# Shaping a minibinder against QueE

The target is 7-carboxy-7-deazaguanine synthase (QueE) from Hyperthermus butylicus. The site considered here consists mostly of helices and loops, with hydrophobic side chains interspersed among polar and charged ones.

Target sequence: MSRSARRKTSALNTVLRVVEVFASIQGEGPFTGTYSVFVRLAGCNLRCPFCDTRYAWSLEAGKPLGVEELVEEIARYEPSLVVITGGEPLLQRHPLNSLVEGLESLGLRVQLETNGILPAPARDEQLWRVYHVVSPKDVPVRVPGAKLHPSWVDYARATGRAWFKFLVANEQHVREVAEYVAKLGIPRSRVYIMPLTPEKLDMKELLELHSRIASLAVKWRLNFSPRLHLLVQLP

Starting binder, 108 residues: GSLEELFEEFLEITYEMLEHIYKAMEAAKRGDEETAKKHIEEALKLSEKLLEIARKAGSPELEKLARHLHETIKEMKEAFEKGDFERAIELMFEIIETVFEIIDIIES

Predicted structure:
Amino acid sequence: MSRSARRKTSALNTVLRVVEVFASIQGEGPFTGTYSVFVRLAGCNLRCPFCDTRYAWSLEAGKPLGVEELVEEIARYEPSLVVITGGEPLLQRHPLNSLVEGLESLGLRVQLETNGILPAPARDEQLWRVYHVVSPKDVPVRVPGAKLHPSWVDYARATGRAWFKFLVANEQHVREVAEYVAKLGIPRSRVYIMPLTPEKLDMKELLELHSRIASLAVKWRLNFSPRLHLLVQLP
Amino acid sequence: GSLEELFEEFLEITYEMLEHIYKAMEAAKRGDEETAKKHIEEALKLSEKLLEIARKAGSPELEKLARHLHETIKEMKEAFEKGDFERAIELMFEIIETVFEIIDIIES
């Protein structure tokens, strides 16, 4: 068997614990507005109080799916972007690399969402070549144990394929983010601030919050991330 | 043995308490004050159980941490009553930090 055929067979035998697969719009970060398929992986190494997806915390929340089956399901949506999220996707690192290989073989563009506690991809991983939106949870929200692994800054510098996204509620939070990214040497062009949204805001309140955080992004010369899917009432 | 059983019970109750804290924050986030109060009261009861278990285990370190949890949860209840959600978030992080210290002590 050729090397390519052996790699496809290996990917076919790998299993992921998957909570849900669905089509929507990427509502956050540098790819905002892109028609996307979301793959939510089970398991998380954090218990953030503001988490919108608590149902994905337990590894048992995911159904076992074969990587080949998952690739075929994703492909049927004809996505412009595949967003791998969770929980924390890097807890399933080995089969995740196999999924990425399968998706890239079909020419599909992949973005990973991560809390950045586990190390950035190594050069020999399939994950090395995909885009990453890293959401550190040690600032401003200071979730215990949520320290950003330093390799993410090195990875971002070496590849240009990582951005850092922070939940903020007010200007004090934005100041903390600015100090944090300056200390780590993360350039402002790779930093997004995003509204920390309470679960039940009416549309007027949601727009007012977006306006305030966007104004702060301009004031502090940081990129603004909306939560566009909330504004347009998509999953 | 018996000490190991007390530590396992301590961790189980700590996680149950933390689940009530999360549910209180979720309810407060959506404006459901009654549900938030119900869960914060359950968390307070569980923190009292933690203090009792720490004393049975003869651990001054766990007793200090259980007392800190109880006091922090009381402050969170006051924050909910005032509608001070930003303060409640700060107190949630203090609770989470204390839980990691408990884990460090028990798992070391």

All structures and binding outcomes here are computed rather than measured. The starting binder has no reliably predicted placement on QueE. Each design applies substitutions to the best design so far.

## 1. L11F and F93W

L11F with F93W likely makes the binder far tighter than the start. A defined pose emerges, with Trp93 on binder helix 4 resting against target Val15, Arg17, Leu59 and Gln92. Phe11 on binder helix 1 makes no lasting contact. The broad indole plausibly suits this mixed surface, although neither substitution is tested alone. Both are carried forward.

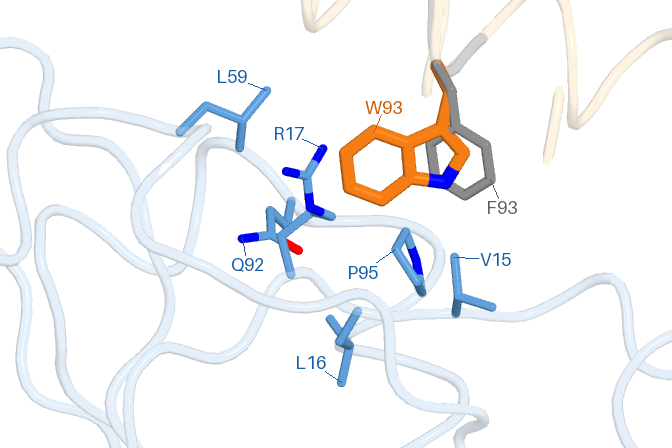
F93W near target Val15, Arg17, Leu59 and Gln92, with the old binder overlaid on the new pose (old side chain gray, new orange, target residues blue). Here and below, any dashes link polar atoms that lie close in one sampled model; the text counts only contacts that most of the models share.

## 2. F11L and I96L

F11L with I96L is expected to leave the complex about as stable. Binder Leu96 packs against target Leu91, which isoleucine only grazes, and binder Tyr22 joins it there. Position 11 still lacks a steady partner. The extra packing brings no evident advantage, and the pair is dropped.

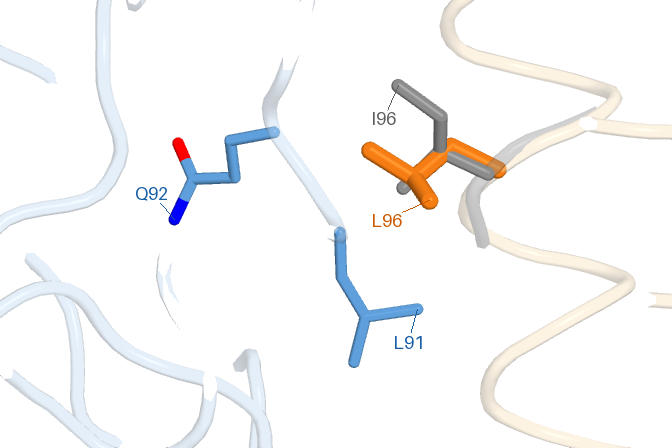
I96L beside target Leu91 and Gln92.

## 3. I89T and I96K

The binder is changed by I89T and I96K, and a large predicted impairment follows. The original helix 4 isoleucines meet target Asn13 and, lightly, Leu91; without them, no dependable pose remains. Putting a charge beside leucine, or making this helix face more polar, may be responsible. Neither substitution is kept.

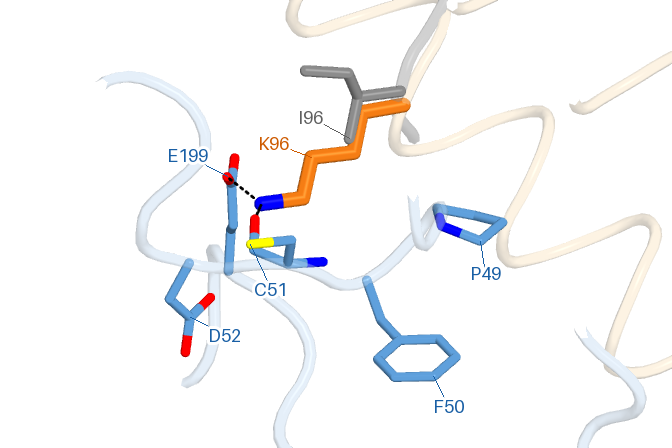
I96K with target Pro49, Phe50, Cys51, Asp52 and Glu199, the old binder overlaid on the new pose.

## 4. F11L and E19W

Computed against the best design so far, F11L with E19W is strongly negative for binding. Binder Glu19 lies against target Pro119 beforehand, whereas the new design cannot be placed reliably. Since design 2 tolerates F11L, suspicion falls on tryptophan, whose fused rings may fit poorly here. The pair is discarded.

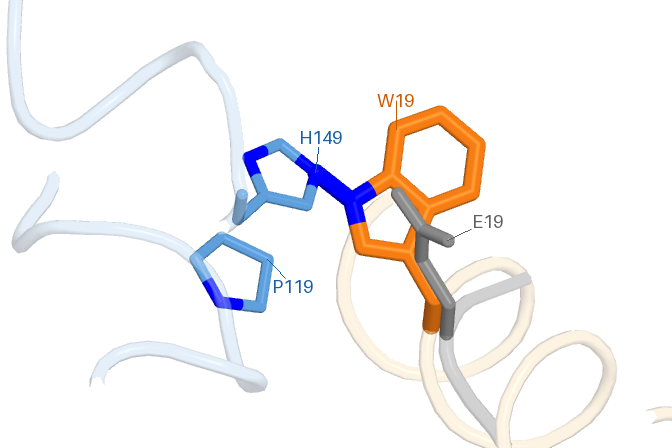
E19W with target Pro119 and His149, the old binder overlaid on the new pose.

## 5. F11L and E107N

Following F11L and E107N, the complex shows improved predicted binding. Near the end of binder helix 4, Asn107 lies against target Arg47 just as glutamate does, while position 11 remains disengaged. These contacts do not explain the gain. Both substitutions are carried forward, restoring the original Leu11.

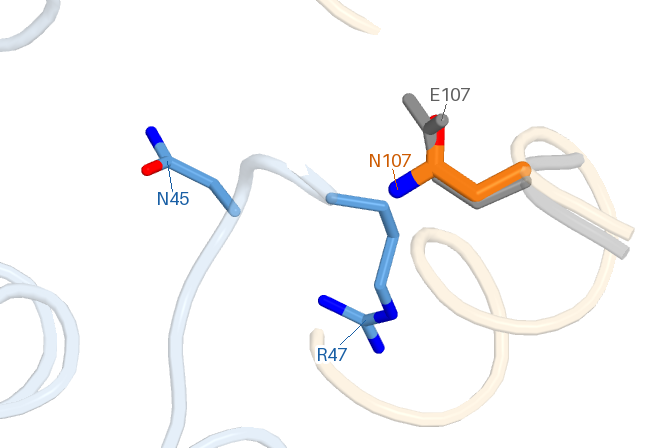
E107N beside target Asn45 and Arg47.

## 6. I89A, E90D and N107E

I89A, E90D and N107E likely make the binder slightly looser. Binder Ala89 settles against target Leu12, replacing light contacts with Asn13 and Thr14, and position 90 remains unengaged. Binder Glu107 only brushes target Arg47 and nearby loops. Salt bridges appear at target Lys147, but one to Asp124 disappears, along with packing at Asn45 and Pro95. The losses may narrowly outweigh the gains, and the design is set aside.

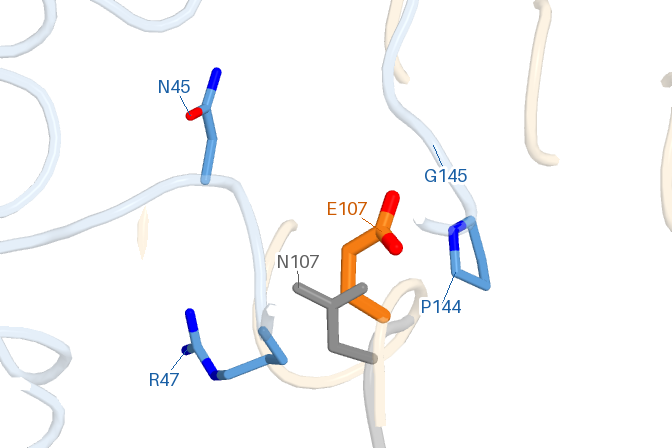
N107E near target Asn45, Arg47, Pro144 and Gly145.

## 7. E26L and N107E

E26L with N107E is expected to weaken the complex greatly. On binder helix 1, position 26 trades a hydrogen bond to target His94 for packing against Asp124 and Glu125. Binder Glu107 still meets target Arg47, but the pose shifts and binder Phe100 leaves target Cys44. The penalty may reflect this rearrangement and cannot be assigned to either substitution. Neither is retained.

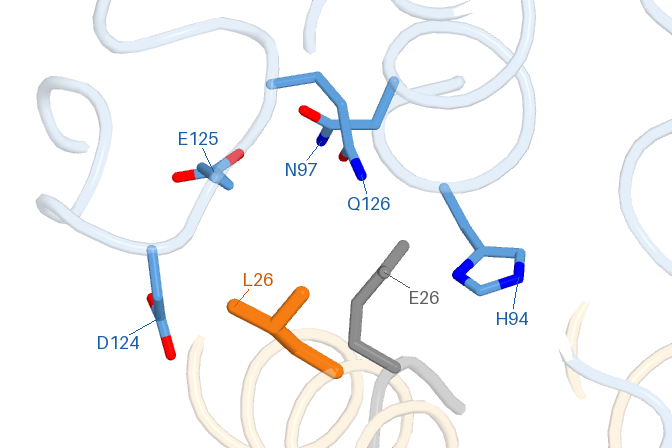
E26L among target His94, Asn97, Asp124 and Glu125.

## 8. E19L, Y22F and N107E

The binder receives E19L, Y22F and N107E, and modelled binding falls sharply. Binder Leu19 touches target Arg93 and Pro119 but cannot keep glutamate's salt bridge to the arginine. Binder Phe22 retains ring packing but, lacking a hydroxyl, loses the hydrogen bond to the target's Leu91 backbone. Binder Glu107 only skims target Arg47. These losses may compound one another, and the design is dropped.

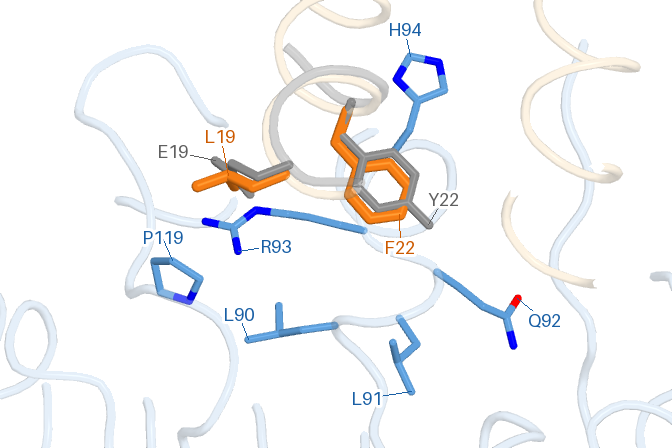
Y22F and E19L near target Leu91, Arg93, His94 and Pro119.

## 9. E19Y and E26L

Computed against the best design so far, E19Y with E26L is roughly flat for binding. Binder Tyr19 replaces the salt bridge to target Arg93 with packing and still covers Pro119. Binder Leu26 again gives up target His94 for Asp124 and Glu125. Elsewhere, a salt bridge forms at target Asp124 and another breaks at Arg17. The exchanges appear to balance, and the pair is not adopted.

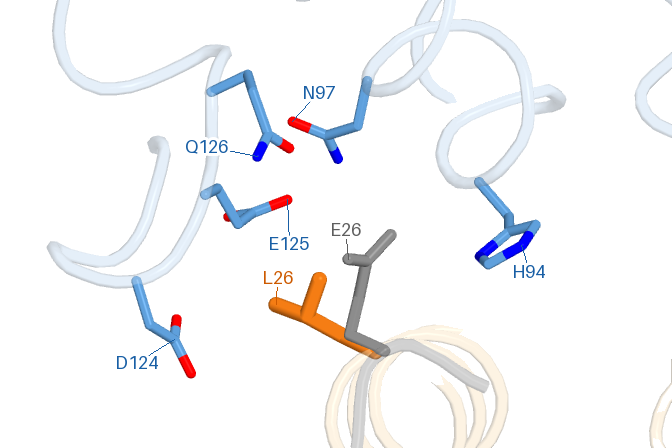
E26L with target His94, Asp124, Glu125 and Gln126.

## 10. E19Y and F100L

Following E19Y and F100L, the complex shows slightly improved predicted binding. Binder Tyr19 gives up the salt bridge and lies against target Arg93 and Pro119, both plausible partners for an aromatic ring. On binder helix 4, the smaller Leu100 keeps target Cys44 and Leu59 but releases Gly43 and Leu91. Binder Tyr22 now packs against that Leu91, and binder Tyr15 hydrogen-bonds to the target's Asn45 backbone, while a few other contacts lapse. Either substitution could supply the small gain, and both are carried forward.

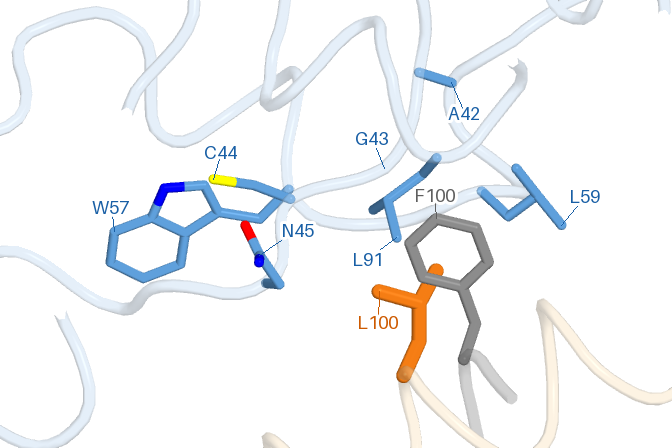
F100L among target Gly43, Cys44, Leu59 and Leu91.

## 11. K23R

K23R likely makes the binder neither tighter nor looser. On binder helix 1, Lys23 scarcely reaches target Ala122 and Asp124, whereas arginine forms a salt bridge with the aspartate. However, binder Tyr15 loses its backbone hydrogen bond and helix 4 loses some packing, which may cancel the benefit. Lysine stays.

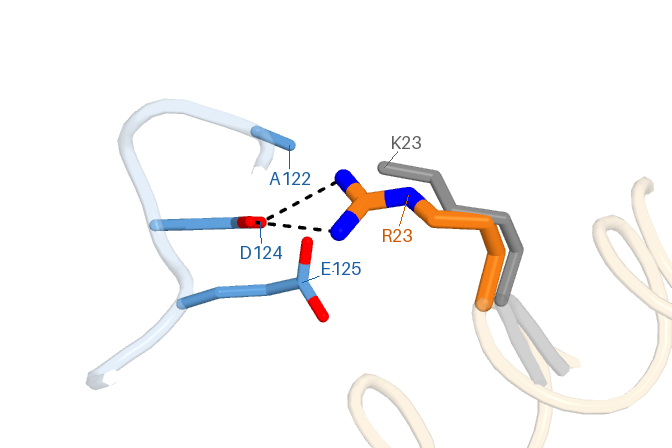
K23R near target Ala122, Asp124 and Glu125.

## 12. E26S and K29S

E26S with K29S is expected to leave binding essentially unchanged. The short serines forfeit hydrogen bonds to target His94 and Ser98, and binder Ser29 meets target Leu12 instead. Binder Tyr22 switches its hydrogen bond from the target's Leu91 backbone to Asn97. This polar network seems adaptable, perhaps because water competes for such bonds. The serines are not kept.

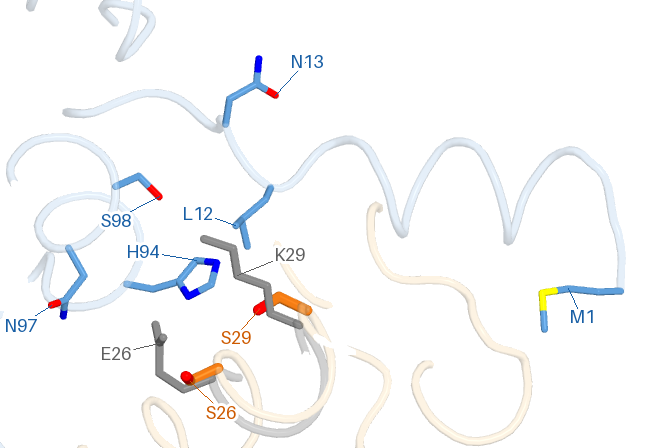
K29S and E26S near target Leu12, His94, Asn97 and Ser98.

## 13. E26L, E101R and N107Y

The binder is changed by E26L, E101R and N107Y, with no net effect predicted. Binder Tyr107 extends beyond target Arg47 to Leu46 and Pro144, hydrogen-bonding to the proline's backbone. Binder position 101 has no steady partner, though binder Glu97 no longer sits near the like-charged target Glu60. Possibly offsetting these gains, binder Leu26 cannot hydrogen-bond to target His94, and binder Ile103 leaves target Arg47. The design is not adopted.

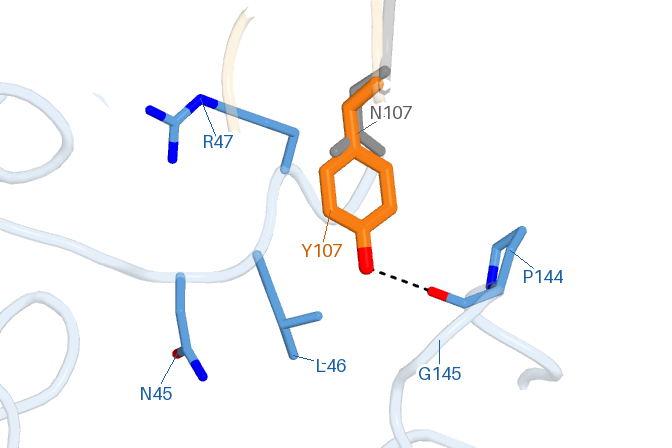
N107Y beside target Leu46, Arg47 and Pro144.

## 14. K23R, E26L and E101R

Computed against the best design so far, K23R, E26L and E101R together are about neutral. Binder Arg23 again pairs with target Asp124, binder Leu26 replaces a hydrogen bond with glancing contacts, and binder Arg101 stays unengaged. Further polar contacts around target Asp124 seem to add little, and none of the three is retained.

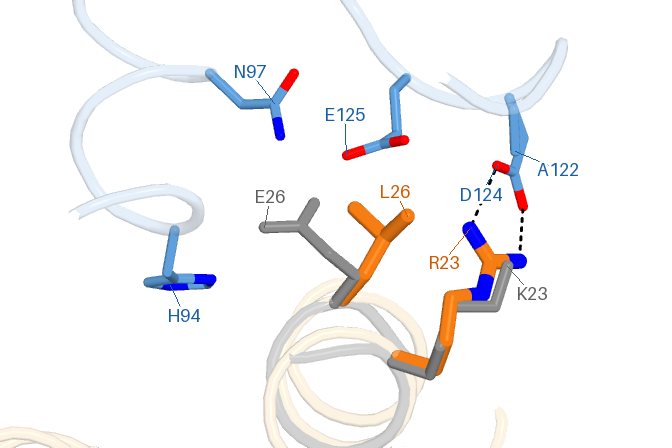
K23R and E26L near target His94, Ala122, Asp124 and Glu125.

## 15. E26L

Following E26L alone, the complex shows about the same predicted binding. Binder position 26 exchanges its hydrogen bond to target His94 for packing against Asp124, while salt bridges form at target Lys8 and Lys147 and some packing elsewhere lapses. The hydrogen bond appears dispensable, suggesting that the penalty in design 7 depends on its sequence context. Glutamate stays.

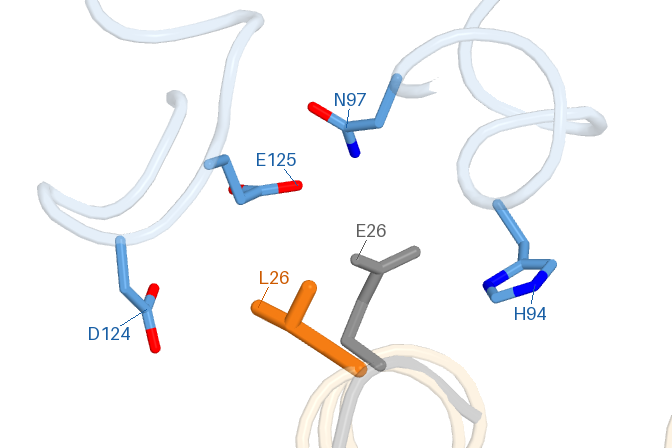
E26L beside target His94, Asn97, Asp124 and Glu125.

## What QueE asks of a binder

The best design overall is design 10, which differs from the start by E19Y, F93W, F100L and E107N. It has a confidently modelled interface and is predicted to bind far better than the start.

Final sequence: GSLEELFEEFLEITYEMLYHIYKAMEAAKRGDEETAKKHIEEALKLSEKLLEIARKAGSPELEKLARHLHETIKEMKEAFEKGDFERAIELMWEIIETVLEIIDIINS

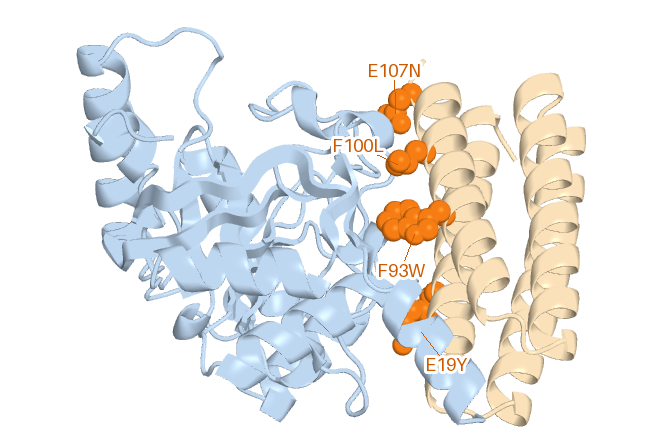
The final complex, with the target pale blue, the binder pale orange and side chains that differ from the start as orange spheres.

The predictions favor an interface carried by binder helices 1 and 4. Helix 4 places tryptophan at 93 against target Arg17, Leu59, Gln92 and Pro95, and leucine at 100 against target Cys44 and Leu59. Aliphatic side chains suit binder positions 89 and 96. At 107, designs with neutral asparagine or tyrosine fare better than those with glutamate, despite the neighboring positive charge of target Arg47.

On helix 1, the favored design presents tyrosines at 15, 19 and 22. Binder Tyr19 covers target Arg93 and Pro119, where glutamate also serves, while the other two combine packing with hydrogen bonds to the target backbone at Asn45 and Leu91. Binder positions 23, 26, 29 and 101 can accept substitutions, but with no predicted gain.

The predictions disfavor threonine at 89 with lysine at 96, tryptophan at 19, and glutamate at 107 combined with either E26L or the E19L and Y22F pair. Each warning comes from substitutions made together, so it applies most firmly to the combinations tried.